# Fitting a nanobody to an acidic helix on a DUF4242 protein

The site on this bacterial DUF4242 domain-containing protein posed a mixed chemical problem. A helix rich in carboxylates, which are costly to strip of water, lay beside loops bearing hydrophobic side chains, and a nanobody had to accommodate both. Every structure and binding effect described here was computed rather than measured.

Target sequence: MPRFIIERNIPQAGDWSDEEADDVTAKSEEVLANLPDVQWQLSYVVDDKLYCVYDAPDAESVNEHARRGGFPADKVSEVRRIIDPTSGGR

Starting nanobody: AVQLQASGGGFVQPGGSLRLSCAASGFTSSKGRRNWFRQAPGKEREFVSEIIWAIKATYYADSVKGRFTISRDNSKNTVYLQMNSLRAEDTATYYCAKRVSSYRSKRKTYYWGQGTQVTVSS

Co-folded model of the target and the binder:
């Protein structure tokens, strides 16, 4: 399954309270319940931006999740390769 | 104690406008997911609008889309419902609510405010 990184510009996301983070999580899961081919892996929340990692058939599926959930999808990048400290020993 | 107070209802002729207000107090965060619902006599309470504060996203029932606008005032922990082009079928008691989100539960739990009456009639 292809993997995507979605950048979302959300002012003051890094200042979210626990309740605000839970609100966003719950909304994403509500939308995903009707999109079985879109799998949310994780999101990194930084100062004014989210980096979200999804597995999906194509970028259009990722954009449909964003549209239904009211989430920005400012840049969608397909992951071509993953490297880590162990990659050299494959 | 947590409280939500809806106000601003009244009598208005068809095509008119009203603005409802909902002030929140007593919550750890008075912002969050804020909702408007309405209930006409003999009918079940129905969804009207939602705003999610964290992402500034708004949502509307199809029956009100384009006519109603939900908004917020960060300084007052208050949400508003601007109702334009009112119709007789919009006559109802309007309730504001705050939805409680739980990461581990898919249950919809709401804190409800007292209702405010909106009557649209010639």
């Amino acid at each position: 399954m292809p993997r995507f990184i979605i950048e979302r510009n959300i002012p003051q996301a890094g200042d979210w309270s626990d309740e605000e983070a839970d609100d966003v999580t719950a909304k994403s899961e509500e939308v995903l319940a009707n999109l079985p081919d879109v799998q949310w892996q994780l999101s990194y929340v930084v100062d004014d931006k989210l980096y979200c990692v999804y597995d999906a058939p194509d970028a259009e599926s990722v954009n449909e999740h964003a549209r239904r959930g009211g989430f920005p999808a400012d840049k969608v990048s397909e992951v071509r390769r993953i490297i880590d400290p162990t990659s050299g020993g494959r | 104690a947590v409280q939500l107070q809806a106000s601003g209802g009244g009598f208005v002729q068809p095509g008119g406008s009203l603005r409802l207000s909902c002030a929140a107090s007593g919550f750890t965060s008075s912002k969050g997911r804020r909702n408007w619902f309405r209930q006409a006599p003999g009918k079940e309470r129905e969804f009207v609008s939602e705003i999610i504060w964290a992402i500034k996203a708004t949502y509307y029932a199809d029956s009100v889309k384009g006519r109603f606008t939900i908004s917020r005032d960060n300084s007052k922990n208050t949400v508003y419902l601007q109702m334009n082009s009112l119709r007789a079928e919009d006559t109802a008691t309007y309730y504001c609510a705050k939805r409680v989100s739980s990461y581990r539960s898919k249950r919809k739990t709401y804190y409800w405010g007292q209702g405010t009456q909106v009557t649209v009639s010639s």

Residues are numbered sequentially along each chain, without an antibody numbering scheme.

In the starting model, the binder's CDR2 loop set Ala54 against target Trp16 and Glu20, and Ile55 against target Ile10, Trp16 and Phe71. Binder Arg33 in CDR1 and Arg99 in CDR3 formed salt bridges with target Glu30, while binder Lys98 paired with target Glu19. Each round applied replacements to the incumbent, the best design so far.

## Round 1: p.Ser29Val, p.Ala54Val and p.Ser101Tyr

With p.Ser29Val, p.Ala54Val and p.Ser101Tyr swapped in, the nanobody ended up a weaker predicted binder. Binder Ser29 and Ser101 had hydrogen-bonded to target Glu19 and Asp23, respectively. Valine lacks serine's hydroxyl and needs more room than alanine, but the variant had no reliable pose, so the cause remained uncertain. The starting design stayed.

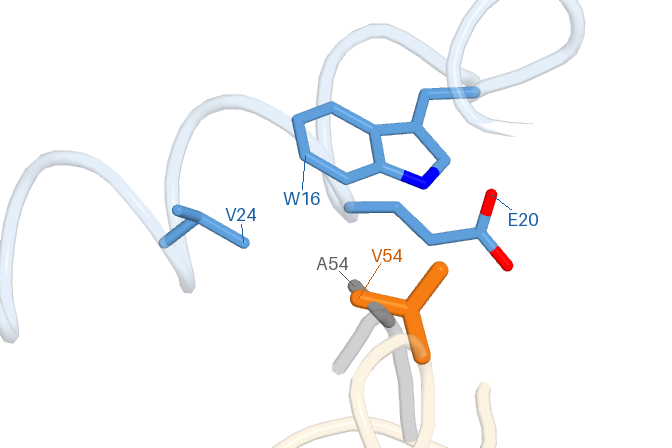
Binder p.Ala54Val near target Trp16, Glu20 and Val24, with the old side chain gray, the new one orange and target residues blue. Throughout, dashed lines are the polar contacts of just the one model drawn; the text goes by what most predictions agree on, which may be fewer bonds.

## Round 2: p.Ile52Leu

The p.Ile52Leu variant was predicted to bind more avidly than the incumbent. In CDR2, isoleucine had rested against target Lys27; leucine kept that contact and also reached target Asp23. The two side chains are isomers, so moving the branch farther from the backbone probably improved the fit to the helix. The replacement was carried forward.

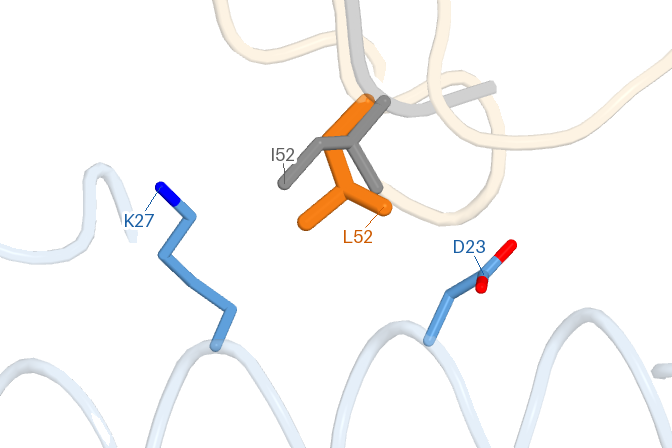
Binder p.Ile52Leu beside target Asp23 and Lys27.

## Round 3: p.Tyr103Pro

What p.Tyr103Pro did to modelled binding was weaken it. The CDR3 tyrosine had grazed target Asp22, whereas proline lay against both Asp22 and Asp23. Binder Arg33 gained polar contacts with target Asp23, but salt bridges from binder Glu50 to target Lys27 and binder Arg99 to target Glu30 disappeared. Those losses may have outweighed the new packing, and the incumbent remained.

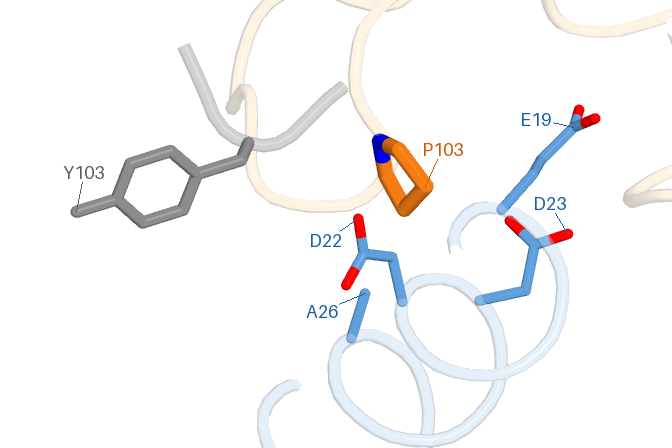
Binder p.Tyr103Pro near target Glu19, Asp22, Asp23 and Ala26, with the old binder laid onto the new pose.

## Round 4: p.Lys106Arg

As a result of p.Lys106Arg, predicted affinity was neither appreciably gained nor lost. This CDR3 position kept its positive charge, and neither side chain made lasting contact with the target, which plausibly explained the tie. Lysine was retained.

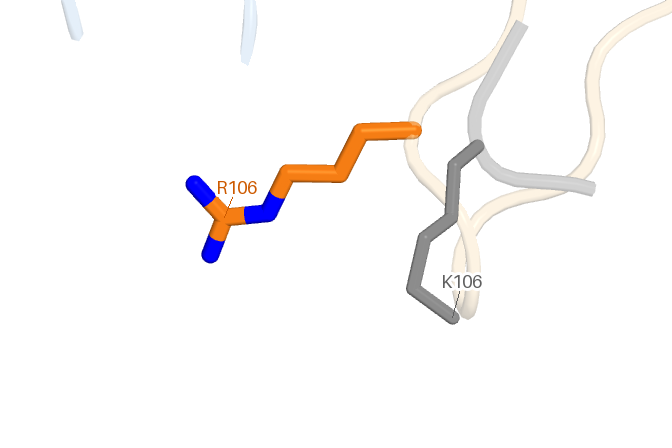
Binder p.Lys106Arg, with no target residue close enough to draw.

## Round 5: p.Ser102Asn, p.Lys106Arg and p.Lys108Leu

Swapping in p.Ser102Asn, p.Lys106Arg and p.Lys108Leu left a nanobody expected to bind much like the incumbent. Binder Asn102 picked up a faint contact with target Asp22, position 108 gave up one with target Glu30, and position 106 stayed unengaged. Binder Ala57 also stopped packing against target Gly70. These changes seemed peripheral, and no replacement was kept.

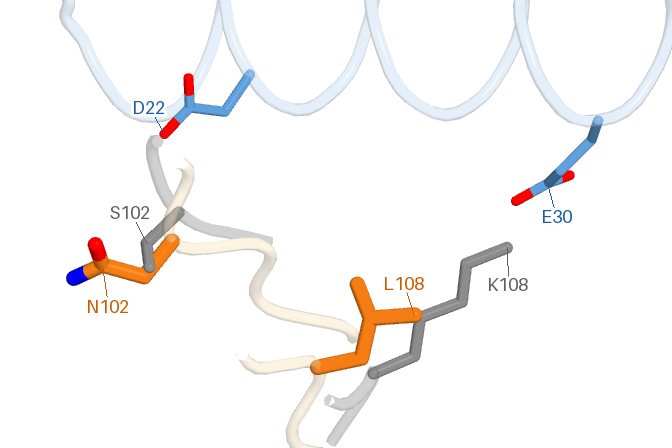
Binder p.Ser102Asn and p.Lys108Leu with target Asp22 and Glu30.

## Round 6: p.Leu52His, p.Ile55Thr and p.Lys98Glu

The p.Leu52His, p.Ile55Thr and p.Lys98Glu variant was predicted to bind far less avidly than the incumbent and was discarded. It could not be placed confidently on the target. Two hydrophobic CDR2 contact residues had become more polar, and the binder lysine paired with target Glu19 had reversed its charge. Poorer packing and repulsion were both plausible, but could not be separated.

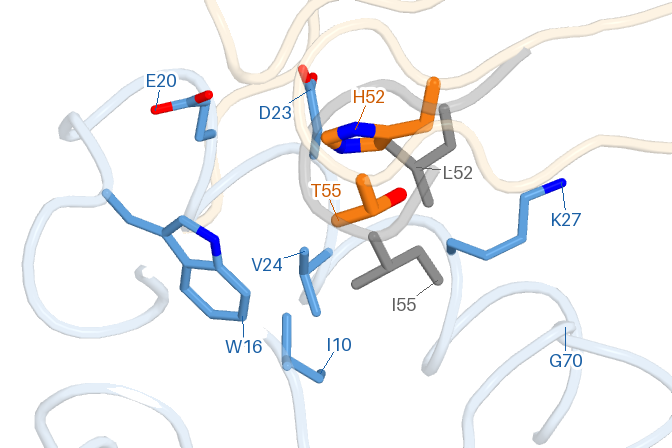
Binder p.Ile55Thr and p.Leu52His laid onto the earlier design's pose, near target Ile10, Trp16, Asp23 and Lys27.

## Round 7: p.Arg99Leu, p.Ser102Asn and p.Tyr103Pro

What p.Arg99Leu, p.Ser102Asn and p.Tyr103Pro did to computed binding was strengthen it, and all three were carried forward. Binder position 99 traded its salt bridge with target Glu30 for a light touch on target Asp23. Binder Pro103 settled against target Asp22 and Thr25, while binder Asn102 made no stable contact. Binder Lys106 now paired with target Glu29, and binder Lys108 lay against target Glu30.

Proline alone had been unfavorable, so its effect apparently depended on its neighbors, perhaps through a repositioned CDR3.

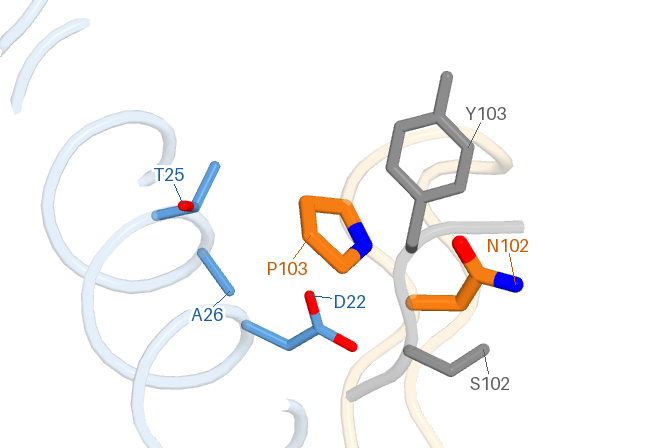
Binder p.Tyr103Pro and p.Ser102Asn near target Asp22, Thr25 and Ala26, with the old binder laid onto the new pose.

## Round 8: p.Trp53Ser, p.Val100Thr and p.Ser101Tyr

As a result of p.Trp53Ser, p.Val100Thr and p.Ser101Tyr, predicted affinity was gained, and this variant became the incumbent. Binder Tyr101 packed against target Asp22 and Ala26, which serine had only brushed, although binder Pro103 lost its packing with target Thr25. Binder position 53 remained unengaged, and position 100 still skimmed target Glu19. The ring's broader coverage of the helix was a plausible explanation, but was not tested alone.

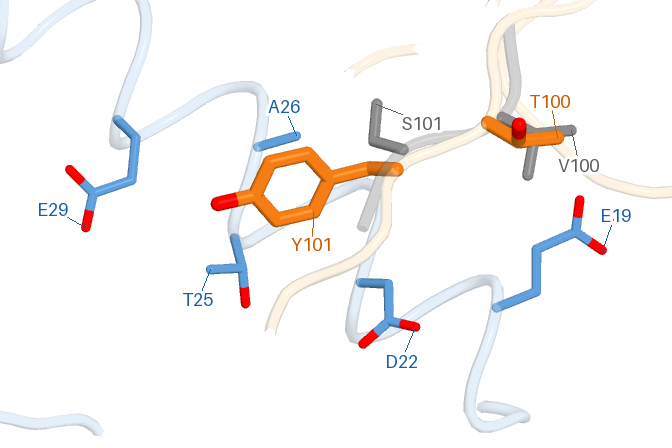
Binder p.Ser101Tyr and p.Val100Thr with target Glu19, Asp22, Thr25, Ala26 and Glu29.

## Round 9: p.Ser29Tyr, p.Leu52Val and p.Leu99Tyr

With p.Ser29Tyr, p.Leu52Val and p.Leu99Tyr swapped in, the nanobody ended up a far weaker predicted binder. Binder Tyr99 gained packing with target Ala26 and a hydrogen bond to target Glu30, but binder Tyr29 found no steady partner. The binder's shorter Val52 scarcely reached target Asp23 and Lys27. Salt bridges from binder Lys31 to target Glu20 and binder Lys98 to target Glu19 also vanished. The new contacts apparently could not compensate, and the incumbent stood.

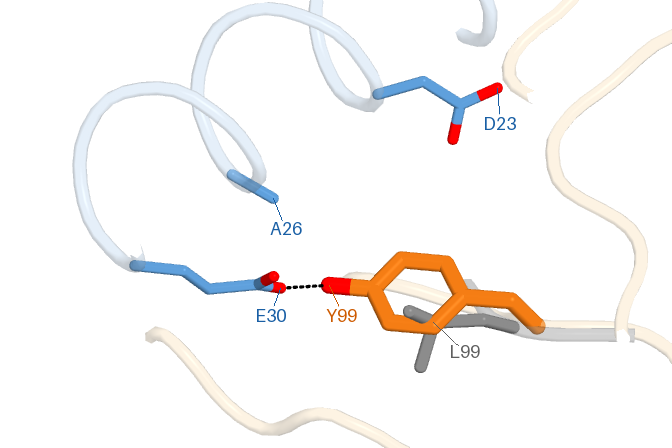
Binder p.Leu99Tyr near target Asp23, Ala26 and Glu30.

## Round 10: p.Ala54Met

The p.Ala54Met variant was expected to bind less avidly than the incumbent. Methionine preserved the backbone hydrogen bond to target Trp16 and extended alanine's packing to target Val24. However, binder Lys31 lost its salt bridge with target Glu20, and binder Leu52 came away from target Asp23. The extra bulk may have displaced neighboring contacts, and alanine stayed.

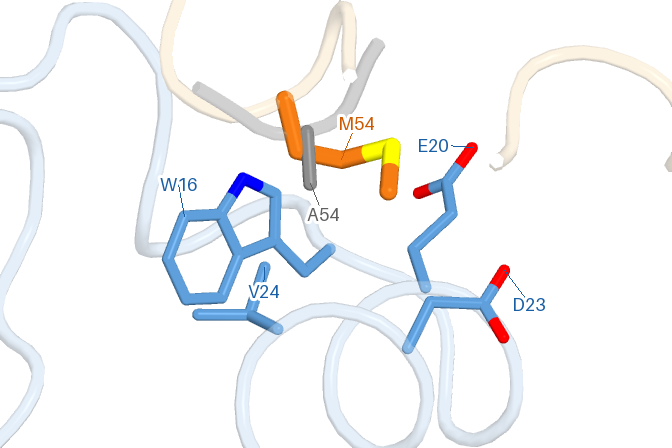
Binder p.Ala54Met among target Trp16, Glu20, Asp23 and Val24.

## Round 11: p.Arg33Tyr, p.Ile55Asn and p.Pro103Lys

What p.Arg33Tyr, p.Ile55Asn and p.Pro103Lys did to predicted binding was weaken it greatly, and none was kept. No dependable pose emerged. The replacements removed a charge paired with target Glu30, a hydrophobic side chain facing target Ile10, Trp16 and Phe71, and a rigid ring beside target Asp22. Any of these could have contributed.

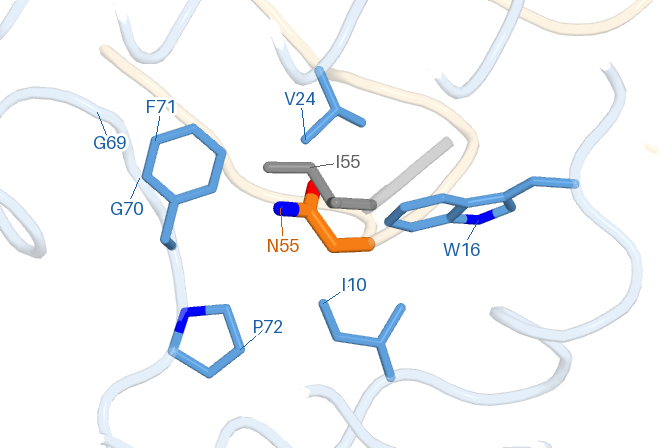
Binder p.Ile55Asn with target Ile10, Trp16, Val24 and Phe71.

## Round 12: p.Leu52Ile, p.Ala54Ser and p.Tyr59Asn

As a result of p.Leu52Ile, p.Ala54Ser and p.Tyr59Asn, computed affinity was lost relative to the incumbent, which remained. Binder Ile52 no longer reached target Asp23. Binder Asn59 kept a hydrogen bond to the backbone of target Gly69 but lacked tyrosine's packing against that residue and target Lys27. Binder Ser54 added a hydrogen bond to the backbone of target Glu20, seemingly too little to repay the lost packing.

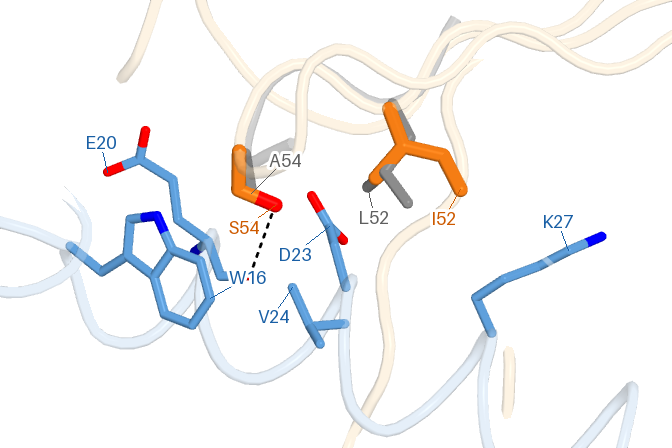
Binder p.Ala54Ser and p.Leu52Ile near target Trp16, Glu20, Asp23 and Lys27.

## Round 13: p.Ala54Leu, p.Lys98His and p.Lys108Asn

Swapping in p.Ala54Leu, p.Lys98His and p.Lys108Asn gave a far weaker predicted binder, which was set aside. Like methionine, binder Leu54 reached target Val24 while binder Lys31 and Leu52 lost contacts. Binder His98 did not engage target Glu19, and binder Asn108 offered target Glu30 a hydrogen bond in place of a salt bridge. Crowding and reduced positive charge may have compounded each other.

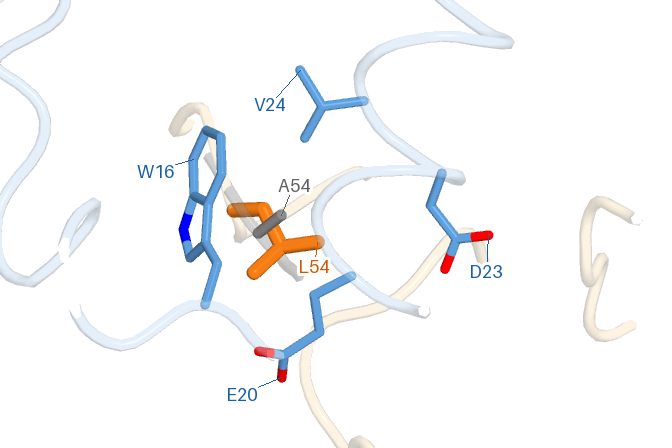
Binder p.Ala54Leu among target Trp16, Glu20, Asp23 and Val24.

## Round 14: p.Lys31Arg, p.Ile55Trp and p.Lys98His

The p.Lys31Arg, p.Ile55Trp and p.Lys98His variant was predicted to bind far less avidly than the incumbent and was dropped. Binder Trp55 retained isoleucine's partners, reached target Val24 and hydrogen-bonded to the backbone of target Gly70. Yet binder Arg31 and His98 failed to sustain the salt bridges with target Glu20 and Glu19, and binder Leu52 left target Asp23. The large indole may have shifted the interface, while mostly neutral histidine was probably a poor substitute for lysine.

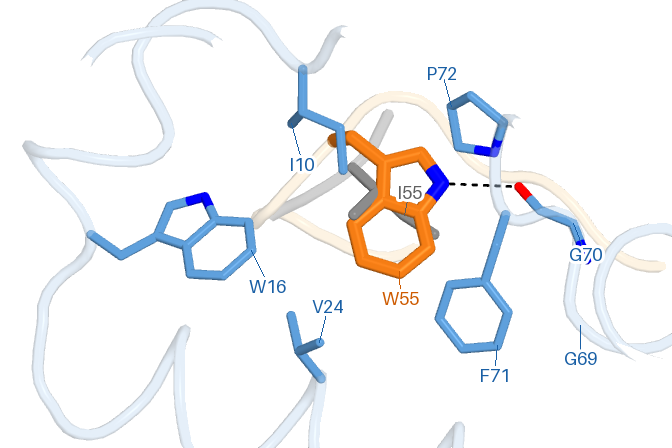
Binder p.Ile55Trp with target Ile10, Trp16, Val24, Gly70 and Phe71.

## Round 15: p.Ser29Arg, p.Arg33Trp and p.Ala57Gln

What p.Ser29Arg, p.Arg33Trp and p.Ala57Gln did to modelled binding was weaken it, so the incumbent stayed. Binder Trp33 added packing with target Ala26 but forfeited the salt bridge to target Glu30, and binder Lys31 disengaged from target Glu20. Binder Gln57 rested on target Gly70. Binder Arg29 found no lasting partner, suggesting that an unpaired positive charge could not replace a paired one.

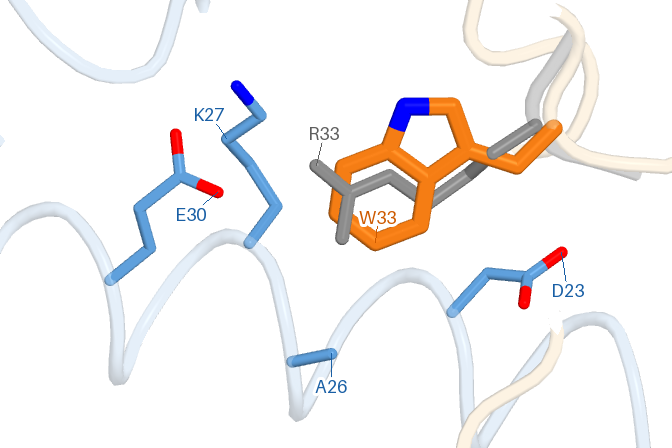
Binder p.Arg33Trp near target Asp23, Ala26, Lys27 and Glu30.

## Round 16: p.Lys31Arg

As a result of p.Lys31Arg, expected affinity was essentially neither gained nor lost. Arginine reproduced the CDR1 lysine's packing and salt bridge with target Glu20. The large drop in round 14 therefore probably required the accompanying replacements. Lysine was kept.

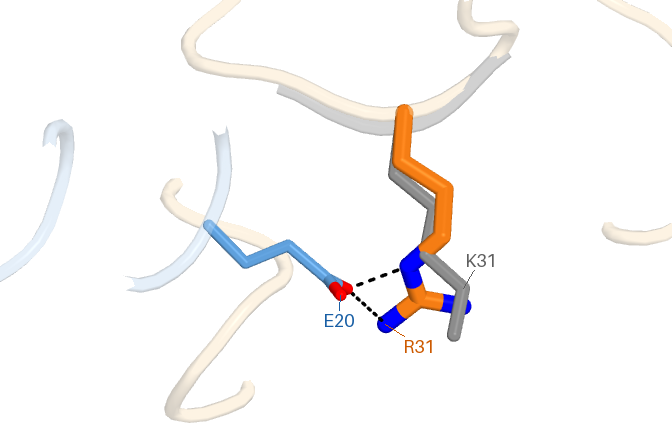
Binder p.Lys31Arg beside target Glu20.

## Round 17: p.Thr100Asn

With p.Thr100Asn swapped in, the nanobody was predicted to bind about as well as the incumbent. A glancing CDR3 contact with target Glu19 disappeared, and binder Ala57 gained packing against target Gly70. Neither seemed to matter much, and threonine stayed.

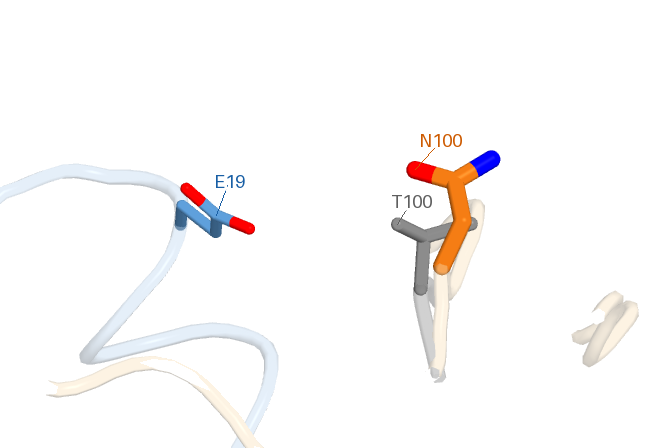
Binder p.Thr100Asn near target Glu19.

## The final design

The round 8 design was the best overall, with far better predicted binding than the start. It carried p.Ile52Leu, p.Trp53Ser, p.Arg99Leu, p.Val100Thr, p.Ser101Tyr, p.Ser102Asn and p.Tyr103Pro.

Final nanobody: AVQLQASGGGFVQPGGSLRLSCAASGFTSSKGRRNWFRQAPGKEREFVSEILSAIKATYYADSVKGRFTISRDNSKNTVYLQMNSLRAEDTATYYCAKLTYNPRSKRKTYYWGQGTQVTVSS

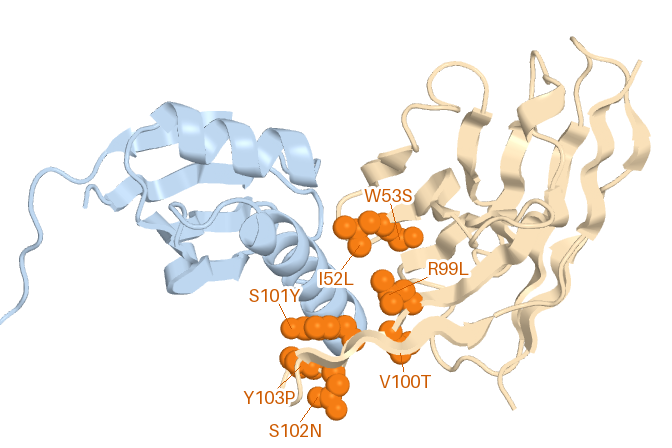
The final complex, with the target pale blue, the binder pale orange and side chains that differ from the start as orange spheres.

## What this target wanted from a binder

The predictions favored positive side chains paired with the helix's carboxylates: binder Lys98 with target Glu19, lysine or arginine at binder position 31 with target Glu20, and binder Arg33 and Lys108 with target Glu30. Binder Glu50 supplied the opposite charge for target Lys27.

In CDR2, they favored closely fitted packing: leucine at 52 against target Asp23 and Lys27, a small alanine at 54 beside target Trp16, isoleucine at 55 against target Ile10, Trp16 and Phe71, and tyrosine at 59 across target Lys27 and Gly69. In CDR3, the rings of binder Tyr101 and Pro103 covered target Asp22, though both were favored only in particular combinations.

The predictions argued against bulk at binder position 54 and, on evidence from combined replacements, against polar or oversized residues at 55 and loss of positive charge at 33 or 98. Added contacts generally failed to help when the salt bridges to target Glu19 or Glu20 were lost in exchange.